# Mutational analysis of a minibinder against an HK97 gp10 family phage protein

The target was an HK97 gp10 family phage protein from Sphingomonadaceae.

Target sequence: MSLLSSLNLVQSNAADMRTRGISTMRQKLIDRISDQIALVEAMASGQAFQRVKFRRVRDEASDEVTETPVRTRVRPWWLQDKDGTILVWIKYGNQTLELAKGKTAIRVKTMQELTKTFETVREAVRAGEFDTHITNAVGTFKARFGK

Starting binder sequence: GEEEKNEKIIELAEELMEVVESELSQEEKKKAIEKIKNKLNKMSREAKEEFLLYLFENFDDDEYAGIDKIIKEAGVKLEYDKDGNLKKIKLIVQ

Predicted complex (target, then binder):
Amino acid sequence: MSLLSSLNLVQSNAADMRTRGISTMRQKLIDRISDQIALVEAMASGQAFQRVKFRRVRDEASDEVTETPVRTRVRPWWLQDKDGTILVWIKYGNQTLELAKGKTAIRVKTMQELTKTFETVREAVRAGEFDTHITNAVGTFKARFGK
Amino acid sequence: GEEEKNEKIIELAEELMEVVESELSQEEKKKAIEKIKNKLNKMSREAKEEFLLYLFENFDDDEYAGIDKIIKEAGVKLEYDKDGNLKKIKLIVQ
């Protein structure tokens, strides 16, 4: 029995970790999934939902930075078919994650299942089950830069 | 240092995303985007790559079509596949 098999092994390197640590990238995905859950809940109660984030504005003359809250649209990660079936995709930034070989979508039957699905995925991200997906997405993007 | 460089890159990327998502008129958007483009054009290759990575991590697919012209003029060309995933990035050497 290998002690390594008890570890969450990931593909990464130190240079990537300096500006975008796996902990930071994991938290970003968690936050975006939480936005999806909030969006589902808002729709269920007939309310609108927007994410509040802070824009940093730098004054060129003084070099001072001011943070201003702004509201931004949250787009659904799901589509509902005519028969009521819901297909869900999990995204890291602009990239849809491949959840299993050749499979990107999660099929759910109801909006209640949709919330539970996002909660399950969020817990999987917290447990590190998406670390390889995240680092592969970032690595694939960076590999597209030519020399 | 490096944290300050990252903050300035993030600030520029967030400014672009806010302009794209805003209720500004097309004329106002054009002016704001031109200022962002001018700042991006002055950045090093490494800074442009970090700017693009930040957009990749934070930008919705549907809104990206509006900013690729700006990125192209800053020396970067983006190509997408049929599913909307980013396929290729070309850095245009001056």

All structures and binding outcomes described here came from computation, not experiment.

## Design 1

The binder was mutated from Y to W at position 64 (helix 4), where tyrosine had no steady target contact. Carrying this mutation, it formed a stronger predicted interaction than the starting design and became the running best. W64 only grazed target N94, while binder E63 gained a salt bridge to target K53, so the benefit may have been indirect.

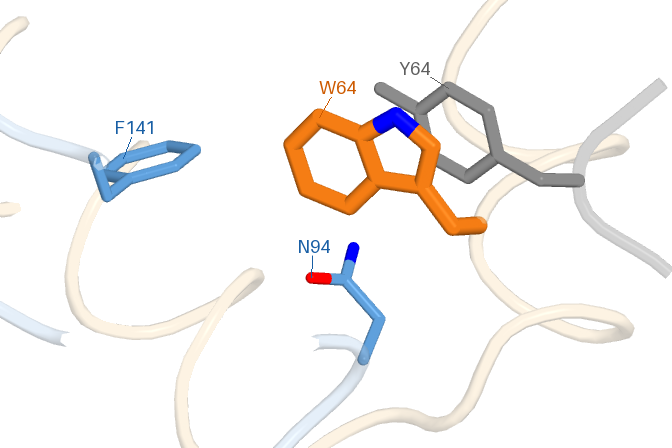
Y to W at position 64 with target N94 and F141, showing the old side chain in gray, the new in orange and target residues in blue. These views use one predicted model apiece and draw its polar contacts as dashes; the discussion ignores those that don't recur across predictions.

## Design 2

F to R at position 56 (helix 3) replaced a ring lying against target Y92, N94, Q95, A137 and F141. With arginine, the binder was predicted to grip far worse than the running best, and could not be placed reliably. This partly aromatic patch probably accommodated a charge poorly.

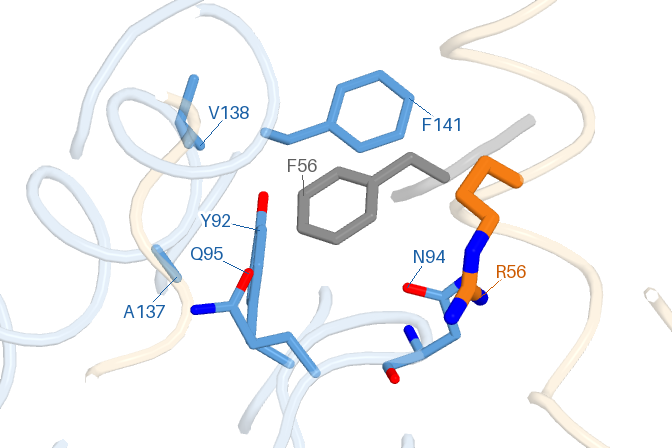
F to R at position 56, overlaid on the earlier pose, with target Y92, N94 and F141.

## Design 3

V to I at position 76 (strand 1) enlarged a residue without steady target contact. The modelled binder engaged the target about as readily as before. Isoleucine likewise stayed off the interface, which probably explained the indifference.

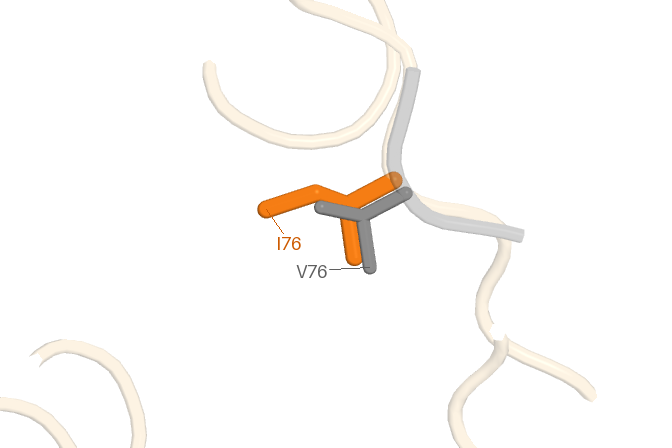
V to I at position 76, with no target residue close enough to draw.

## Design 4

This design combined E to F at position 18 (helix 1), F to Y at position 59 (loop) and K to R at position 88 (strand 2). E18 had formed a salt bridge with target R55, F59 had brushed target K53, G93 and N94, and K88 had brushed target R144 and G146. Variant and running best were predicted to bind about equally. F18 made no steady contact, and Y59 and R88 remained peripheral. Binder E63 paired with target R55, perhaps replacing the lost bridge.

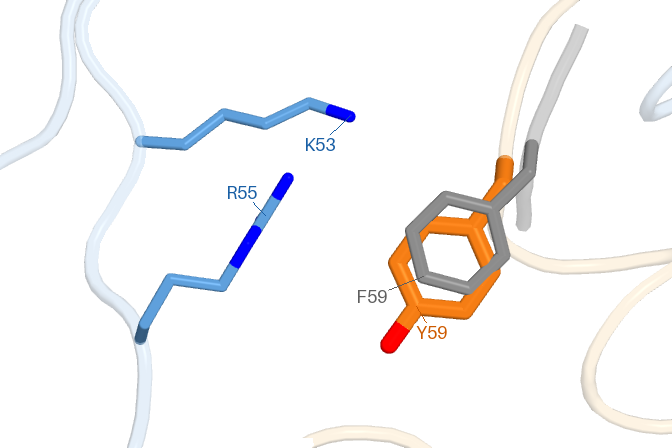
F to Y at position 59, with target K53 and R55.

## Design 5

K to R at position 88 was next made alone, at the strand site bordering target R144 and G146. The computed interaction roughly matched that of the running best. Arginine kept the positive charge and only skimmed target R144, consistent with a peripheral role.

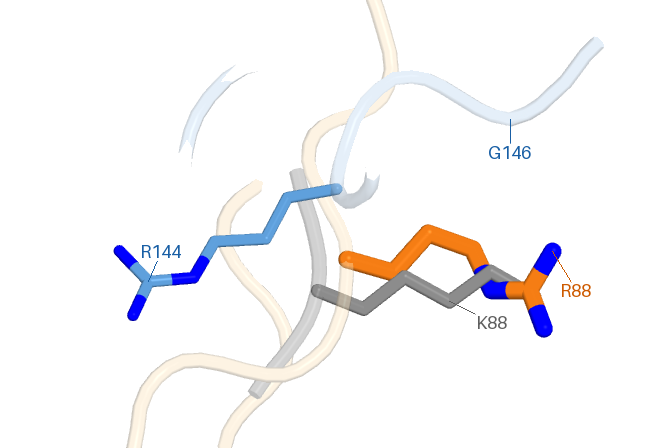
K to R at position 88, with target R144 and G146.

## Design 6

E to D at positions 49 and 57 (helix 3) accompanied D to K at position 62 (loop). E49 had rested on target F145, E57 had bonded with target K28 and Y92, and D62 had paired with target R75. With these mutations, the predicted grip was far worse, and no dependable pose emerged. The shorter acids may have fallen short of their partners, and lysine may have repelled R75, but these effects were not separated.

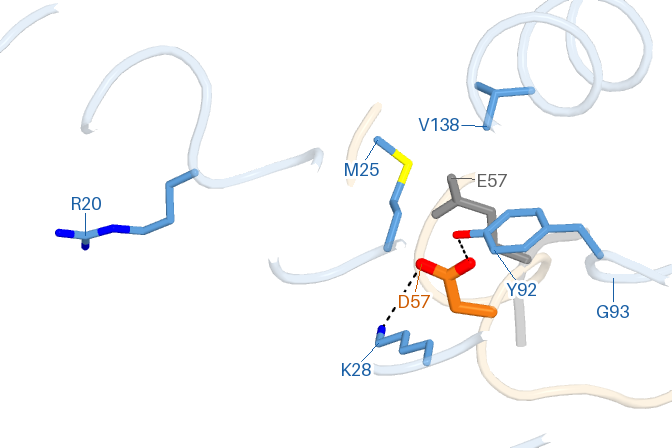
E to D at position 57, with target K28, Y92 and V138.

## Design 7

L to V at position 53 (helix 3) was paired with D to M at position 62. L53 had packed against target V138 and F141, and D62 had formed a salt bridge with target R75. The binder was now expected to bind less readily. V53 touched target F141, K142 and F145 but not V138, while M62 lay against R75 without charge pairing. Either change could have been responsible.

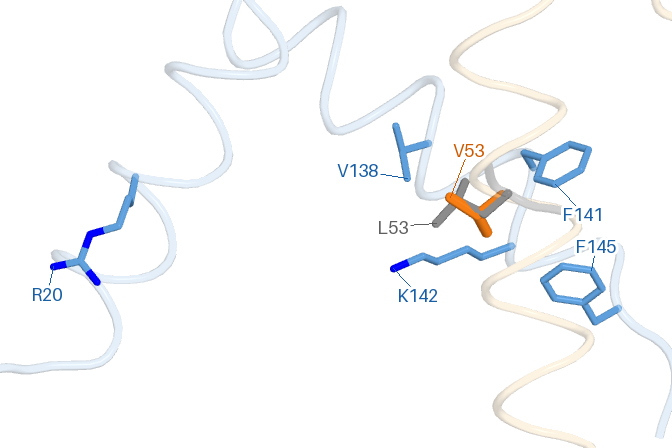
L to V at position 53, with target V138, F141, K142 and F145.

## Design 8

K to E at position 90 (strand 2) reversed a charge that had no steady target partner. Against the running best, predicted binding was about the same. E90 also found no partner, suggesting that extra negative charge away from the interface offered little.

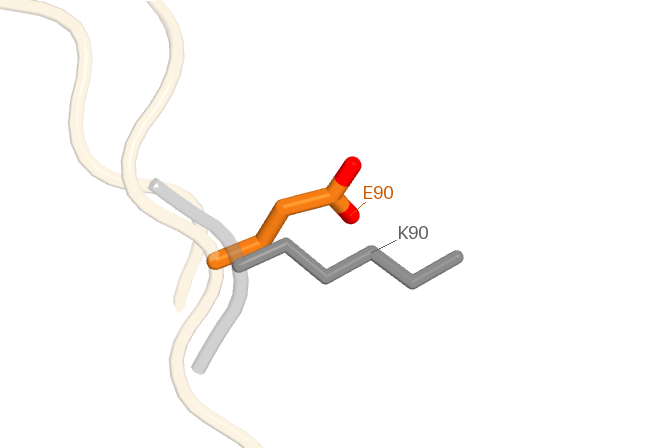
K to E at position 90, with no target residue within drawing range.

## Design 9

I to Q at position 89 (strand 2) altered a residue nestled against target F141, R144 and F145, with backbone hydrogen bonds to R144 and G146. Carrying glutamine, the binder formed a weaker predicted interaction than the running best. The pose shifted, Q89 had no steady contact, and binder E49 left target F145. A polar amide probably suited these target rings less well than a hydrophobic side chain.

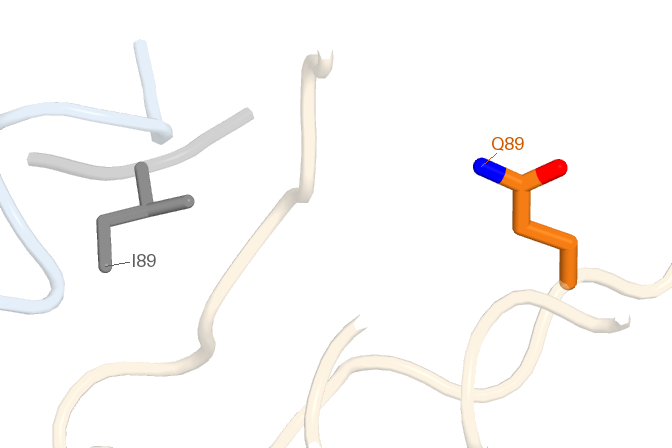
I to Q at position 89, with the old binder overlaid on the new pose and no target residue near enough to draw.

## Design 10

E to Q at position 14 (helix 1) neutralized a residue lying against target R55. With this mutation, the modelled grip was about the same. Q14 kept that contact and hydrogen-bonded to the backbone of target R56, so the charge appeared dispensable in this pose.

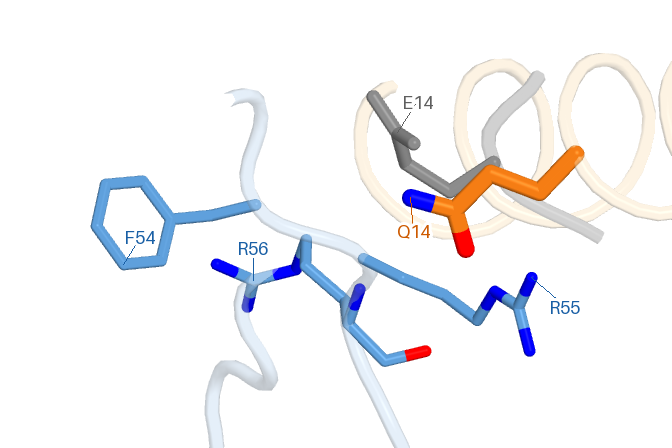
E to Q at position 14, with target F54, R55 and R56.

## Design 11

E to F at position 18 was combined with F to W at position 56. E18 had paired with target R55, and F56 had covered the target patch around Y92 and F141. The binder was now predicted to bind more readily and became the running best. W56 extended the packing to target V138, though it lost a backbone hydrogen bond to N94, while F18 only grazed R55. The larger ring plausibly helped, but was never tested alone.

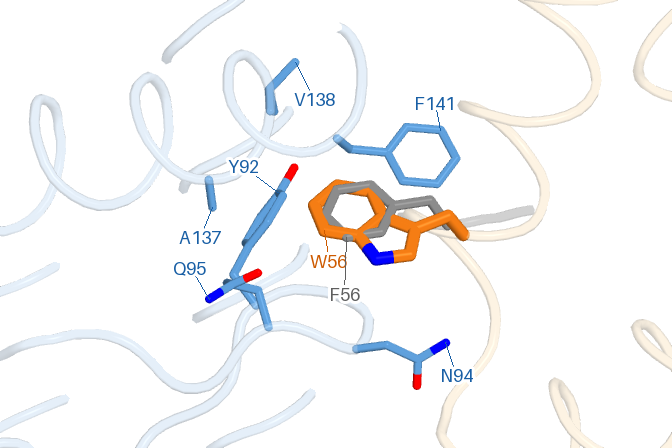
F to W at position 56, with target Y92, N94, V138 and F141.

## Design 12

W to H at position 56 replaced the ring spanning target Y92, N94, Q95, A137, V138 and F141. Against the running best, the variant was predicted to bind far more weakly. H56 hydrogen-bonded to target N94 but no longer reached Y92, A137 or V138. In this sequence context, the smaller, more polar ring probably sacrificed packing that hydrogen bonding could not replace.

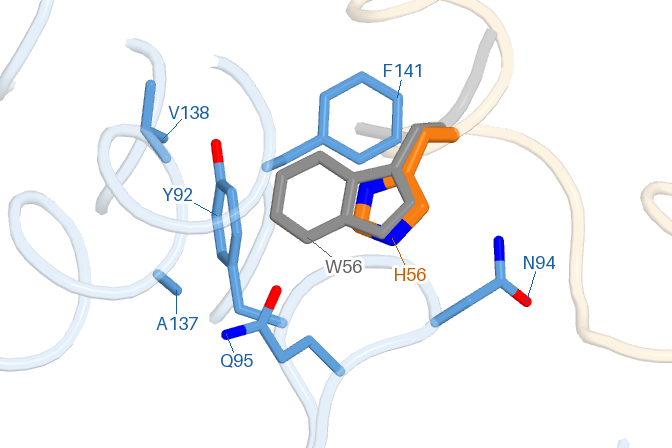
W to H at position 56, with target Y92, N94, A137 and V138.

## Design 13

D to G at position 62 came with K to R at position 88. D62 had leaned on target R75, and K88 had skimmed target R144. Carrying both mutations, the binder formed a computed interaction comparable to that of the running best. G62 and R88 only lightly touched those same partners, suggesting that the D62 side chain was not essential here.

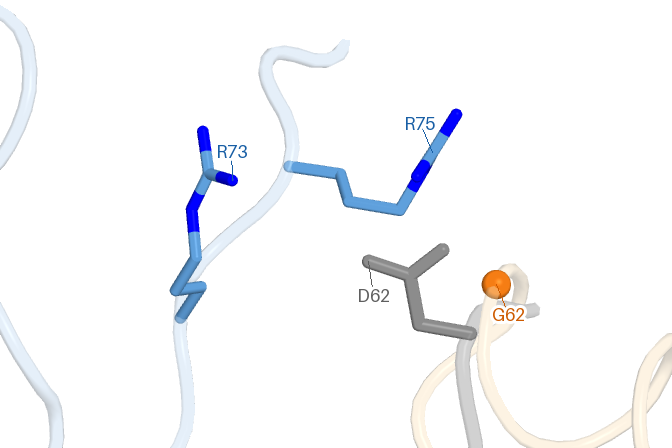
D to G at position 62, with target R73 and R75.

## Design 14

The mutations were E to Y at position 21 (helix 1), W to T at position 56 and I to W at position 89. E21 had paired with target R55, W56 had covered the patch around target Y92, and I89 had contacted target F141, R144 and F145. With these mutations, the binder was predicted to grip better and became the running best.

The pose shifted. Y21 lay against target R55 and V70, W89 met target F145, and T56 touched target Q95 and made a backbone hydrogen bond to N94. Binder E14 gained a salt bridge to target R56 and a backbone hydrogen bond to R58. The rearrangement may have offset the lost ring at position 56, although no single mutation could be credited.

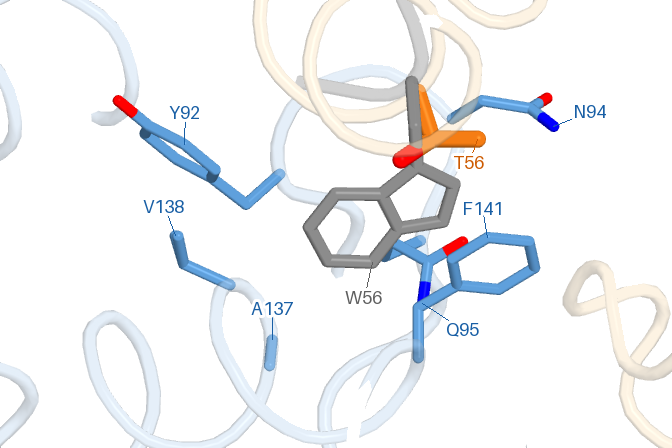
W to T at position 56, with target Y92, N94, Q95 and F141.

## Design 15

Y to Q at position 21 was joined in helix 3 by E to L at position 49 and L to P at position 52. Y21 had contacted target R55 and V70, E49 had rested on target F145, and L52 had grazed target F141. The binder was now expected to bind far less readily, and its placement was uncertain. Proline may have disrupted the helix, though losing the tyrosine ring could also have mattered.

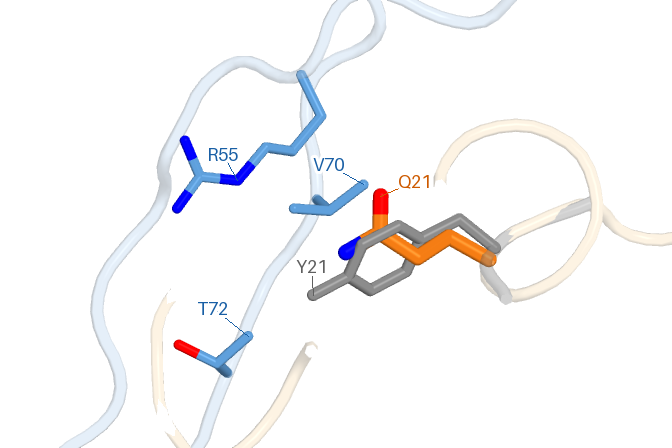
Y to Q at position 21, overlaid on the earlier pose, with target R55, V70 and T72.

## Design 16

This design carried E to W at position 14, W to E at position 64 and K to W at position 87 (strand 2). E14 had formed salt bridges with target R56 and R58, while W64 and K87 had touched target N94 and R144, respectively. Against the running best, predicted binding was far weaker, with no trustworthy pose. Losing the acid beside R56 and R58 was one plausible cause.

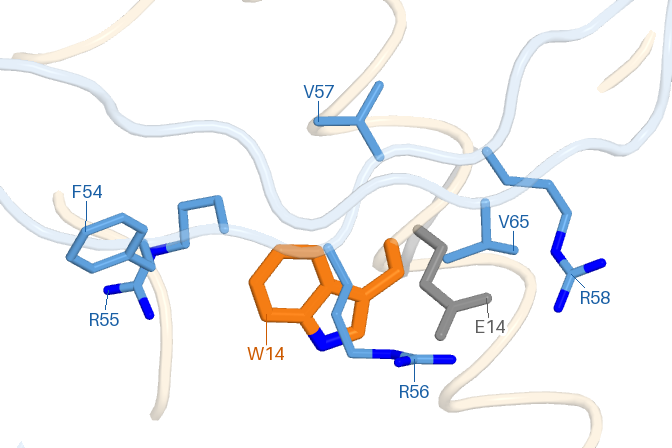
E to W at position 14, overlaid on the earlier pose, with target R56, R58 and V65.

## Design 17

E to R at position 11 (helix 1), Y to F at position 21 and E to P at position 63 (loop) were made together. E11 had paired with target R58, E63 with target K53 and R55, and Y21 had rested on target R55 and V70. The computed interaction was far weaker than that of the running best, and the pose was unresolved. Removing acids and adding positive charge beside this basic surface probably mattered more than losing the tyrosine hydroxyl.

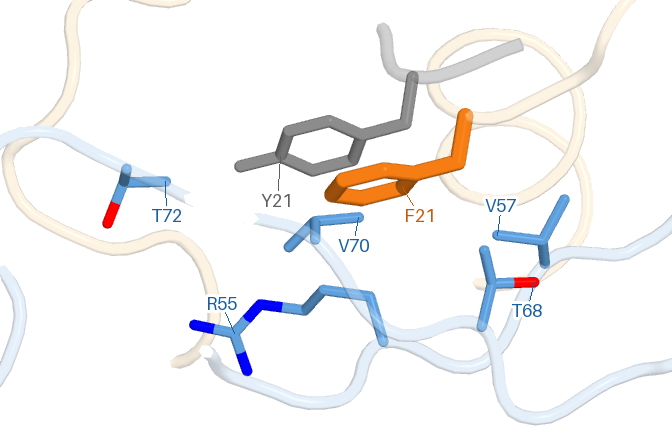
Y to F at position 21, overlaid on the earlier pose, with target R55, V57 and V70.

## Design 18

M to D at position 17 (helix 1) accompanied D to I at position 61 (loop). M17 had brushed target R55, R56 and V57, while D61 had hydrogen-bonded to target W77 and paired with K91. With these mutations, the predicted grip was far worse, and no reliable complex emerged. Isoleucine could not reproduce those polar bonds, and aspartate may have destabilized helix 1, so either could have contributed.

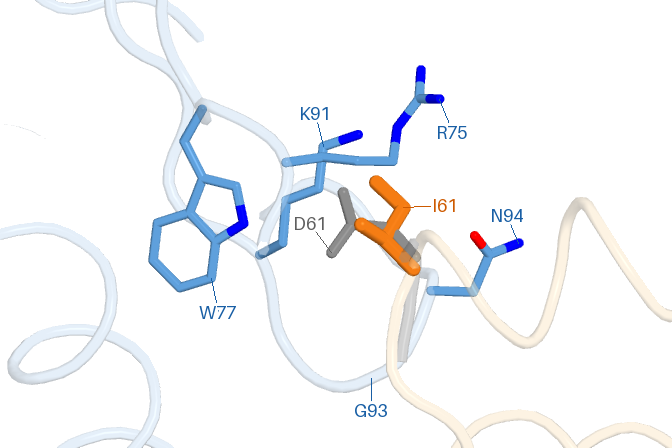
D to I at position 61, overlaid on the earlier pose, with target R75, W77 and K91.

## Final design and interface preferences

Design 14 was the overall best, with far better predicted binding than the start. Its net mutations were E to F at position 18, E to Y at position 21, F to T at position 56, Y to W at position 64 and I to W at position 89.

Final binder sequence: GEEEKNEKIIELAEELMFVVYSELSQEEKKKAIEKIKNKLNKMSREAKEEFLLYLTENFDDDEWAGIDKIIKEAGVKLEYDKDGNLKKWKLIVQ

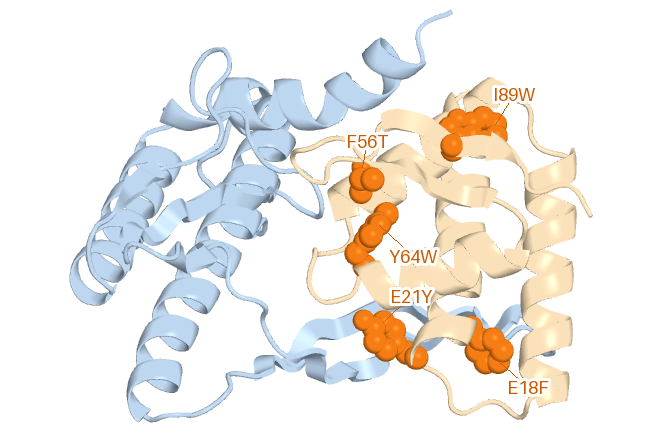
The final complex, with the target pale blue, the binder pale orange and side chains differing from the start as orange spheres.

The predictions favored acidic side chains facing the target's basic strands. In the final model, binder E11 and E14 met target R58, with E14 also reaching R56; binder D60, D62 and E63 gathered around target K53; and binder D61 paired with target K91. Aromatic residues supplied packing: binder F18 along target V57 to E60, Y21 on target R55 and V70, W64 on target N94, and W89 on target F145. Many of these roles were inferred from contacts or combined mutations.

Binder position 56 depended on context, accepting F or W in the earlier pose and T alongside Y21 and W89 in the shifted one. The predictions disfavored R or H there, and glutamine in place of a hydrophobic residue at position 89. They also disfavored combinations that stripped acids from the final interface, shortened binder L53 or E57, or put proline into helix 3.